Nanobody mutations at a tRNA deaminase interface

The target is tRNA(adenine(34)) deaminase from Desulfobacterales.

Target sequence: MQQHDRDEAFMGAALGQAEKALEAGEFPVGCVIAAHPEIVASGGRRASSGPAANEIDHAEITALKRLYESRYPGSRRELTMYVTMEPCLMCYGAALIAGIGRIVYAYEDVMGGGTACRLEVLAPLYKNAEIRIIPHVLREQSLALFCRFFSDPQNTYLQGTLLAEYTLCQK

Starting nanobody sequence: QLQLVESGGGLVQAGGSLRLSCTASGSTSFMGWFRQGPGKEREFVAYILRYFGIAYYADSVKGRFTISRDNAKNTLYLQMNSLKSEDTAVYYCAALGEFDEVSYLVWGKGTRVTVSS

In silico complex, binder last:
């Protein structure tokens, strides 16, 4: 099996988490952390709406917290984080600090994506990080979930933003 | 705890067909098929999303295999047509449960498929 088939399979699992979030009325971001053939942690976006809404409970943060709680015994550099939307700067920083070796994402976040941050000009913790970023794996499948989210007037999170307009201008 | 039971494996001649089933003990956010051939790593075969029915296939099986699910029965199916000797493997069902704290992929025990020349 080639690496891209593995990446698409695990992104499928992340899309399952994103789909679950969408069914619950949440912003449809899902995340799994894996070392083939195992998924060692997962998470979906929480608290994008409702009285306890906040901008911290991103799918990546939930998955990373669960990874720490699992006490994963291997090197975290062997792990890949699969996420259905490009990580924001907060989540990218969390993955770097956790020592994650690869990030694979589906749908670019033109408004809040953080993966273009130039690590080489930062302090040694980030400058020396050995992380690879693989964009646009199963992009169209993730895009379909975001289109469904932004097309539903019951969903108010990020309506009217650059991201919503960018998303809805696509099929 | 989420449990998975596969069935439908067997011996079949090249060019033949088999239908695999996997029944989950509860709801899942992800269900898919993986396989492990003799002396090989476990490899992805196909998955299907629970709510919107989006399916994806490994290149090696695309056009020959069809995945489907019956959410009322918590059952996943794999229709395997035009089987080749390289499809010989133990086929594993894999799933993530819908519980918020499920952090691990759950695996079935597998069902053996042998394709004879």
């Amino acid at each position: 099996m080639q690496q891209h088939d593995r990446d698409e399979a695990f992104m499928g699992a992340a899309l399952g988490q994103a789909e679950k979030a969408l069914e619950a009325g949440e912003f449809p971001v899902g995340c799994v952390i894996a070392a083939h053939p195992e998924i060692v942690a997962s998470g979906g976006r929480r608290a994008s709406s409702g009285p306890a809404a906040n901008e911290i409970d991103h799918a990546e943060i939930t998955a990373l917290k669960r990874l720490y709680e699992s006490r994963y015994p291997g090197s975290r550099r062997e792990l890949t984080m699969y996420v259905t939307m490009e990580p924001c700067l907060m989540c990218y920083g969390a993955a770097l600090i956790a020592g994650i070796g690869r990030i694979v994402y589906a749908y670019e976040d033109v408004m809040g994506g953080g993966t273009a941050c130039r690590l080489e000009v930062l302090a040694p913790l980030y400058k020396n990080a050995e992380i690879r970023i693989i964009p646009h794996v199963l992009r169209e499948q993730s895009l379909a979930l975001f289109c469904r989210f932004f097309s539903d007037p019951q969903n108010t999170y990020l309506q009217g933003t650059l991201l919503a307009e960018y998303t809805l201008c696509q099929k | 705890q989420l449990q998975l039971v596969e069935s439908g494996g067997g011996l079949v001649q090249a060019g033949g067909s088999l239908r695999l089933s996997c029944t989950a003990s509860g709801s899942t956010s992800f269900m898919g098929w993986f396989r492990q051939g003799p002396g090989k790593e476990r490899e992805f075969v196909a998955y299907i999303l629970r709510y919107f029915g989006i399916a994806y296939y490994a290149d090696s099986v695309k056009g020959r295999f069809t995945i489907s699910r019956d959410n009322a029965k918590n059952t996943l199916y794999l229709q395997m047509n035009s089987l080749k000797s390289e499809d010989t493997a133990v086929y594993y069902c894999a799933a993530l449960g819908e519980f918020d704290e499920v952090s691990y992929l759950v695996w079935g025990k597998g069902t053996r498929v042998t394709v004879s020349s």

All structures and effects on binding are computational predictions, not measurements.

1. Thr28Ser, Asp100Gly and Glu101Gly replace a binder threonine with no stable contact and acidic residues that graze target Arg66 (Asp100 also grazes target Arg46). The combination is a large predicted loss for binding. Ser28 and Gly100 make no lasting contact, while the Gly101 backbone hydrogen-bonds to target Arg66. Lost charge attraction or added loop flexibility may be responsible.

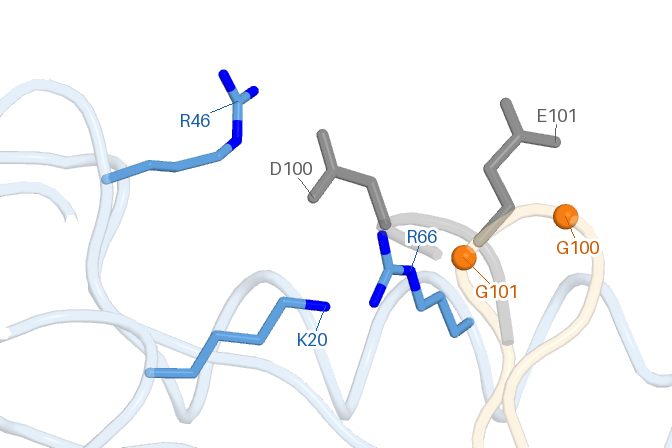
Glu101Gly and Asp100Gly with target Lys20, Arg46 and Arg66, showing old side chains in gray, new ones in orange and target residues in blue. Dashes in these pictures mark polar contacts in a single prediction; some don't hold up in repeat predictions, and the text doesn't count them.

2. Glu98His changes a residue whose backbone hydrogen-bonds to target Lys20. Against the running best, the predicted outcome is a wash, and Glu98 stays. His98 packs against the same lysine, suggesting that a negative charge is dispensable here.

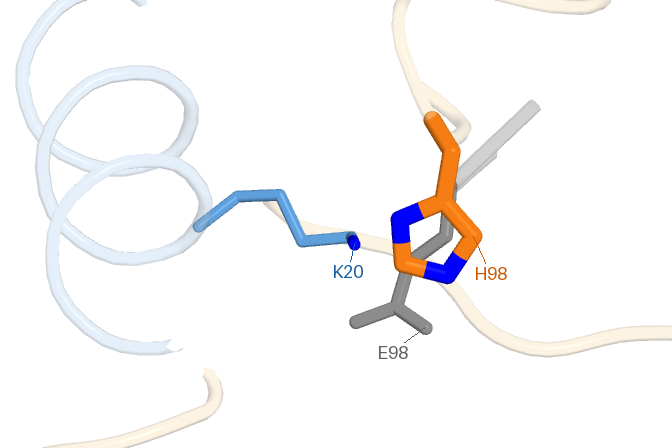
Glu98His with target Lys20.

3. Leu49Pro, Phe99Pro and Tyr104Ile replace a leucine lying against target Leu15 and Glu19, a phenylalanine brushing target Lys20, and a tyrosine brushing target Ile39 and Val40. Of the two designs, the running best is by far the better predicted binder. The variant cannot be placed reliably, possibly because the prolines distort its backbone.

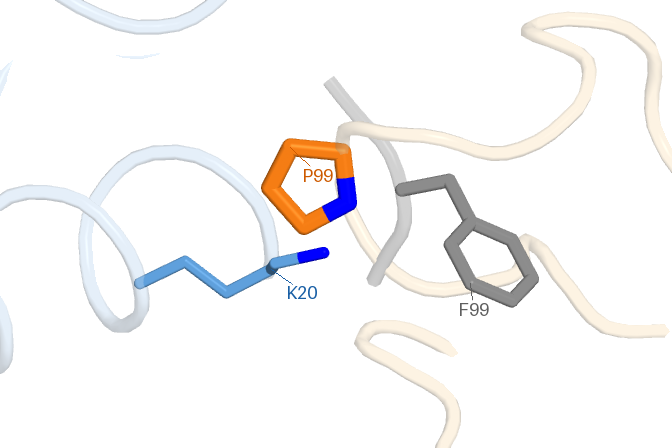
Phe99Pro with target Lys20.

4. Ser29Thr, Tyr51His and Glu98Gln alter residues that hydrogen-bond to target Gln17, Glu19 and Lys20, respectively. Benchmarked against the running best, the variant ranks far lower for predicted binding. Thr29 meets target Gly16 and Lys20 but loses the Gln17 bond, and Gln98 only skims Lys20. His51 keeps its bond and adds one to target Glu23. The lost bonds may matter, but no mutation is isolated.

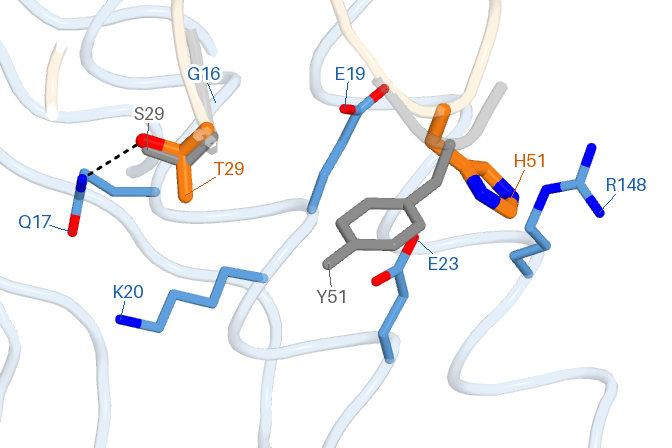
Tyr51His and Ser29Thr with target Gly16, Gln17, Glu19, Lys20, Glu23 and Arg148.

5. Phe52Gln, Leu96Met and Leu105Gln replace a ring resting on target Glu19, Leu22 and Arg148, and leucines contacting target Ile39. Their predicted effect is to reduce binding sharply. No dependable binding arrangement emerges, plausibly because polar glutamines substitute poorly for hydrophobic packing.

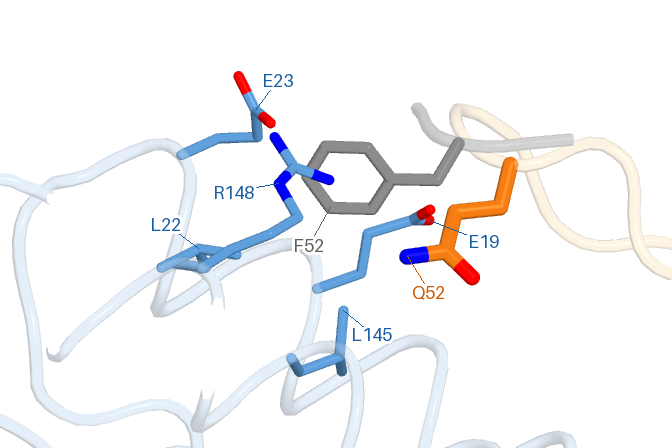
Phe52Gln with target Glu19, Leu22, Glu23, Leu145 and Arg148.

6. Leu49Arg, Tyr51Asn and Phe52Glu change binder residues gathered around target Glu19. Together they are a large computed loss for binding. The nanobody adopts a different pose, with Arg49 forming a salt bridge to target Glu86, Glu52 touching target Ala116, and Asn51 lacking a steady partner. The original site probably depends on the nonpolar surface removed.

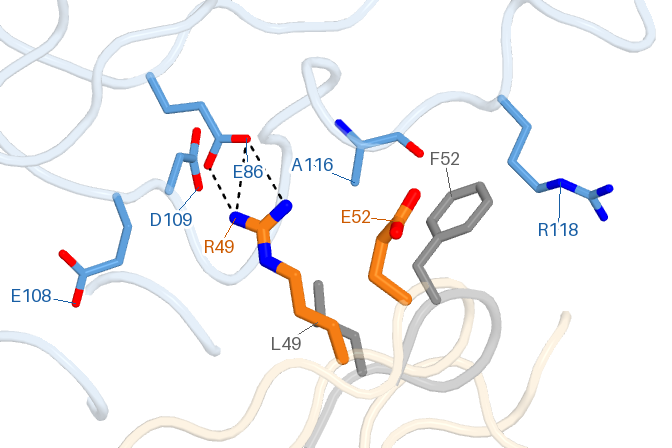
Leu49Arg and Phe52Glu, with the old binder laid onto the new pose, beside target Glu86, Glu108, Asp109, Ala116 and Arg118.

7. Tyr47Arg, Phe52Ser and Glu98Arg replace the tyrosine over target Gly12 and Leu138, the phenylalanine against target Leu22, and the glutamate at target Lys20. Relative to the running best, the expected outcome is a heavy loss. The variant's placement is uncertain. Lost aromatic packing and a new positive charge near the lysine are both possible causes.

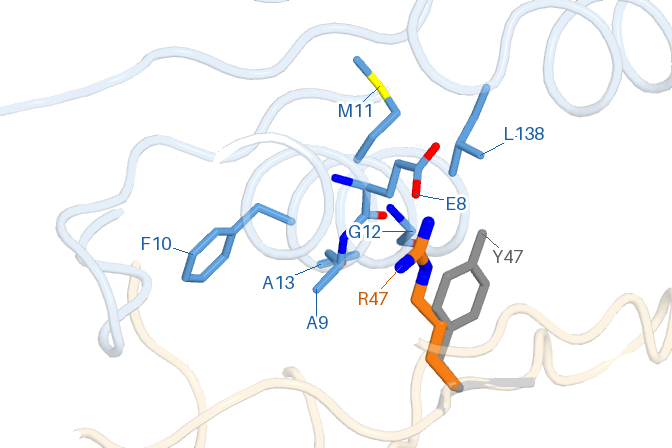
Tyr47Arg, with the variant laid onto the earlier pose, beside target Glu8 through Ala13 and Leu138.

8. Glu101Tyr changes a residue in only marginal contact with target Arg66. Between this variant and the running best, the running best is much the better modelled binder. No reliable pose results, and the slight original contact does not explain so large a drop. Since variant 1 also removes this glutamate, its charge or its influence on loop shape may matter.

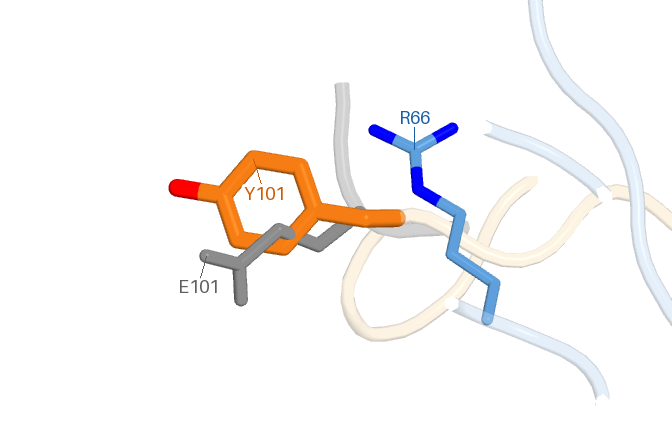
Glu101Tyr with target Arg66.

9. Ile54Phe replaces a side chain that just reaches target Gln141. The variant ranks higher for predicted binding and becomes the running best. Phe54 packs against that glutamine, while binder Ser29 and Trp107 gain packing with target Gly16 and Glu38, respectively. The larger ring probably spans a gap that isoleucine leaves open.

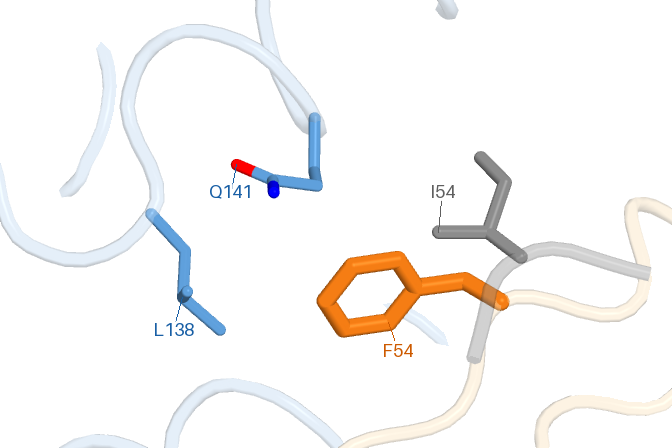
Ile54Phe with target Leu138 and Gln141.

10. Phe30Ile, Leu49Asn and Phe52Glu alter residues lining a target helix, at Gly12 and Ala13, Leu15 and Glu19, and Glu19 and Leu22, respectively. The computed effect is to weaken binding greatly. The complex has no well-defined arrangement, consistent with this helix needing broad hydrophobic cover, although the individual effects cannot be separated.

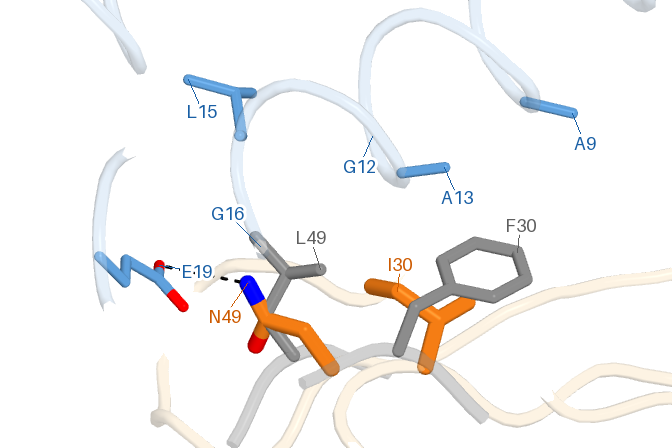
Phe30Ile and Leu49Asn with target Ala9, Gly12, Ala13, Leu15, Gly16 and Glu19.

11. Tyr51Phe removes the hydroxyl from a residue that lies against target Glu19 and Glu23 and bonds to the former through its backbone. The mutation is predicted to be binding-neutral and is not kept. Phe51 preserves these contacts, so the hydroxyl appears unnecessary. Nearby, binder Phe52 trades packing with target Glu19 for Ala144.

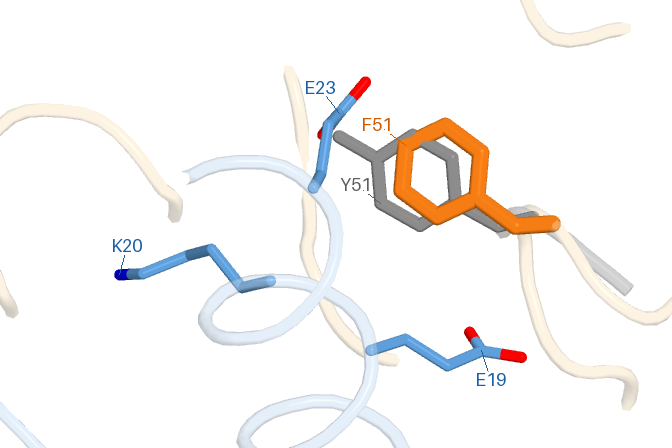
Tyr51Phe with target Glu19, Lys20 and Glu23.

12. Tyr51Arg, Tyr56His and Leu105Tyr change residues that pack against and hydrogen-bond to target Glu19, Glu8 and Ile39, respectively. Compared with the running best, the predicted outcome is a draw, and none is retained. Those contacts persist, Arg51 adds a salt bridge to target Glu23, His56 reaches target Leu138, and Tyr105 extends to target Phe10 and Glu38. The extra contacts bring no net benefit, perhaps because of offsetting costs.

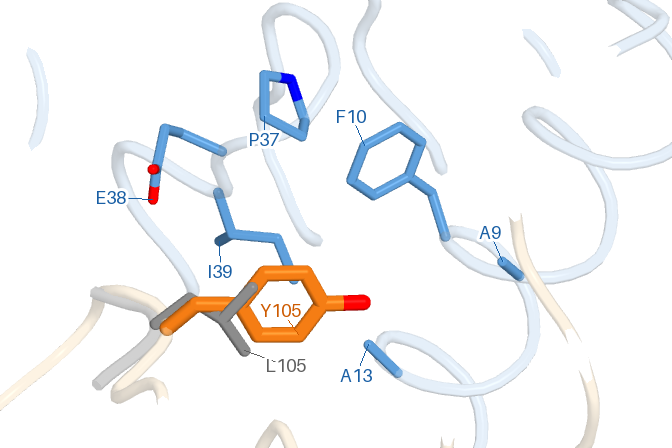
Leu105Tyr with target Ala9, Phe10, Ala13, Pro37, Glu38 and Ile39.

13. Leu49Trp enlarges the side chain seated against target Leu15 and Glu19. Of the two designs, the running best is predicted to bind far better. The variant has no trustworthy pose. Tryptophan is also hydrophobic, so excess bulk against the helix is the likely problem.

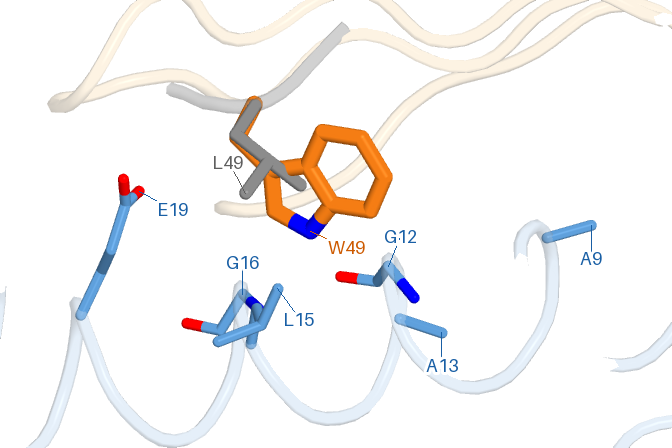
Leu49Trp, with the variant laid onto the earlier pose, beside target Ala9, Gly12, Ala13, Leu15, Gly16 and Glu19.

14. Ser29Asn, Phe54Ile and Asp100Glu replace the serine at target Gly16 and Gln17, the ring on target Gln141, and an aspartate that now forms a salt bridge with target Arg46. The variant ranks below the running best for predicted binding. Asn29 loses the hydrogen bond to Gln17, Ile54 makes only glancing contacts, and Glu100 loses the salt bridge. Reversing the gain of variant 9 probably contributes.

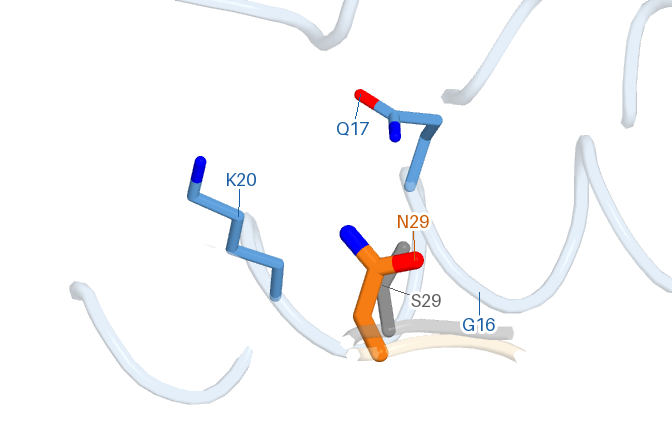
Ser29Asn with target Gly16, Gln17 and Lys20.

15. Arg50Lys changes a residue that only brushes target Glu19 in the running best. It is expected to leave binding as it is, so Arg50 stays. Lys50 hydrogen-bonds to that glutamate through its backbone and conserves the positive charge, which may explain the tolerance.

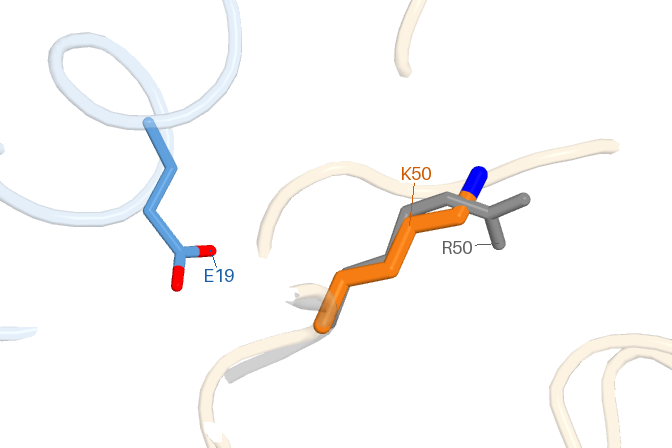
Arg50Lys with target Glu19.

16. Tyr56Arg replaces a ring that contacts and hydrogen-bonds to target Glu8. The mutation is a predicted gain for binding and is carried forward. Arg56 forms a salt bridge with that glutamate and lies against target Leu138, while binder Phe44 and Leu49 gain contact with target Asp5 and Gly16, respectively. A long, positively tipped side chain plausibly suits this mixed acidic and nonpolar patch.

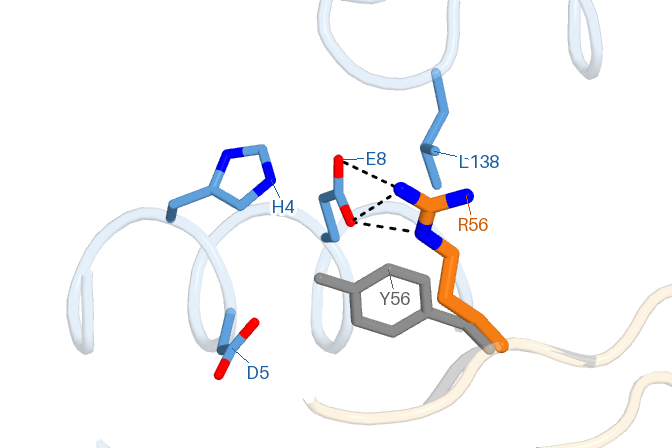
Tyr56Arg with target His4, Asp5, Glu8 and Leu138.

17. Ser29Ile, Phe30Tyr and Arg56Asn change the serine bonded to target Gln17, the ring over target Gly12 and Ala13, and the arginine paired with target Glu8. Against the running best, the computed outcome is a gain, and all three are kept. Ile29 packs across target Gly16, Gln17 and Lys20. Tyr30 retains the ring contacts and hydrogen-bonds to the backbone of target Ala9, while Asn56 holds target Glu8 by a hydrogen bond. The additions may outweigh the lost salt bridge, but no single mutation can be credited.

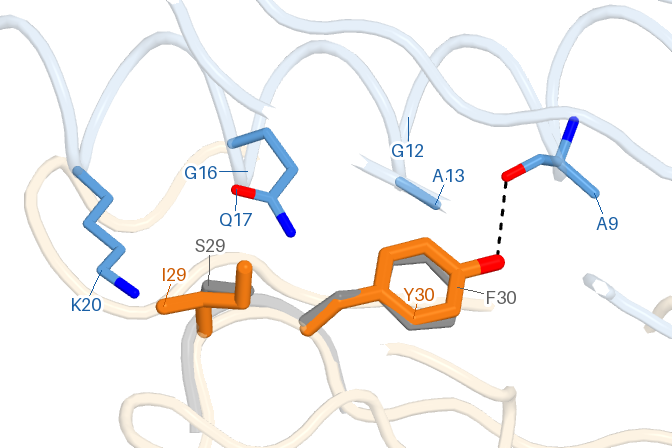
Phe30Tyr and Ser29Ile with target Ala9, Gly12, Ala13, Gly16, Gln17 and Lys20.

The best design overall is variant 17, which differs from the start by Ser29Ile, Phe30Tyr, Ile54Phe and Tyr56Asn. It is predicted to bind far better than the starting nanobody, and its interface is modelled with confidence.

Final sequence: QLQLVESGGGLVQAGGSLRLSCTASGSTIYMGWFRQGPGKEREFVAYILRYFGFANYADSVKGRFTISRDNAKNTLYLQMNSLKSEDTAVYYCAALGEFDEVSYLVWGKGTRVTVSS

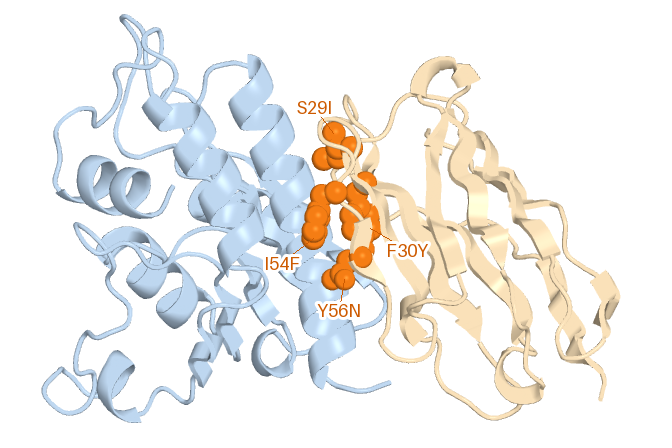
The final complex, with the target in pale blue, the binder in pale orange and side chains that differ from the start as orange spheres.

The predictions favor a binder that covers the target helix from Ala9 to Glu23 with well-fitted hydrophobic and aromatic side chains. In the best design these are binder Ile29, Tyr30 and Tyr47 over the helix's small residues, a medium-sized Leu49, and Phe52. Binder position 51 is more permissive, apparently because its bond to target Glu19 uses the backbone.

Around this core, they favor phenylalanine over isoleucine at binder position 54, against target Gln141, and a polar partner for target Glu8 at position 56, either arginine or, alongside Ile29 and Tyr30, asparagine. Binder Leu96, Leu105 and Trp107 supply nonpolar cover for target Pro37 through Ile39, and binder Glu41 pairs with target Arg6.

They disfavor tryptophan at binder position 49, the tested replacements of Glu101, and combinations that put proline or glycine into the binding loops or polar residues at positions 49 and 52.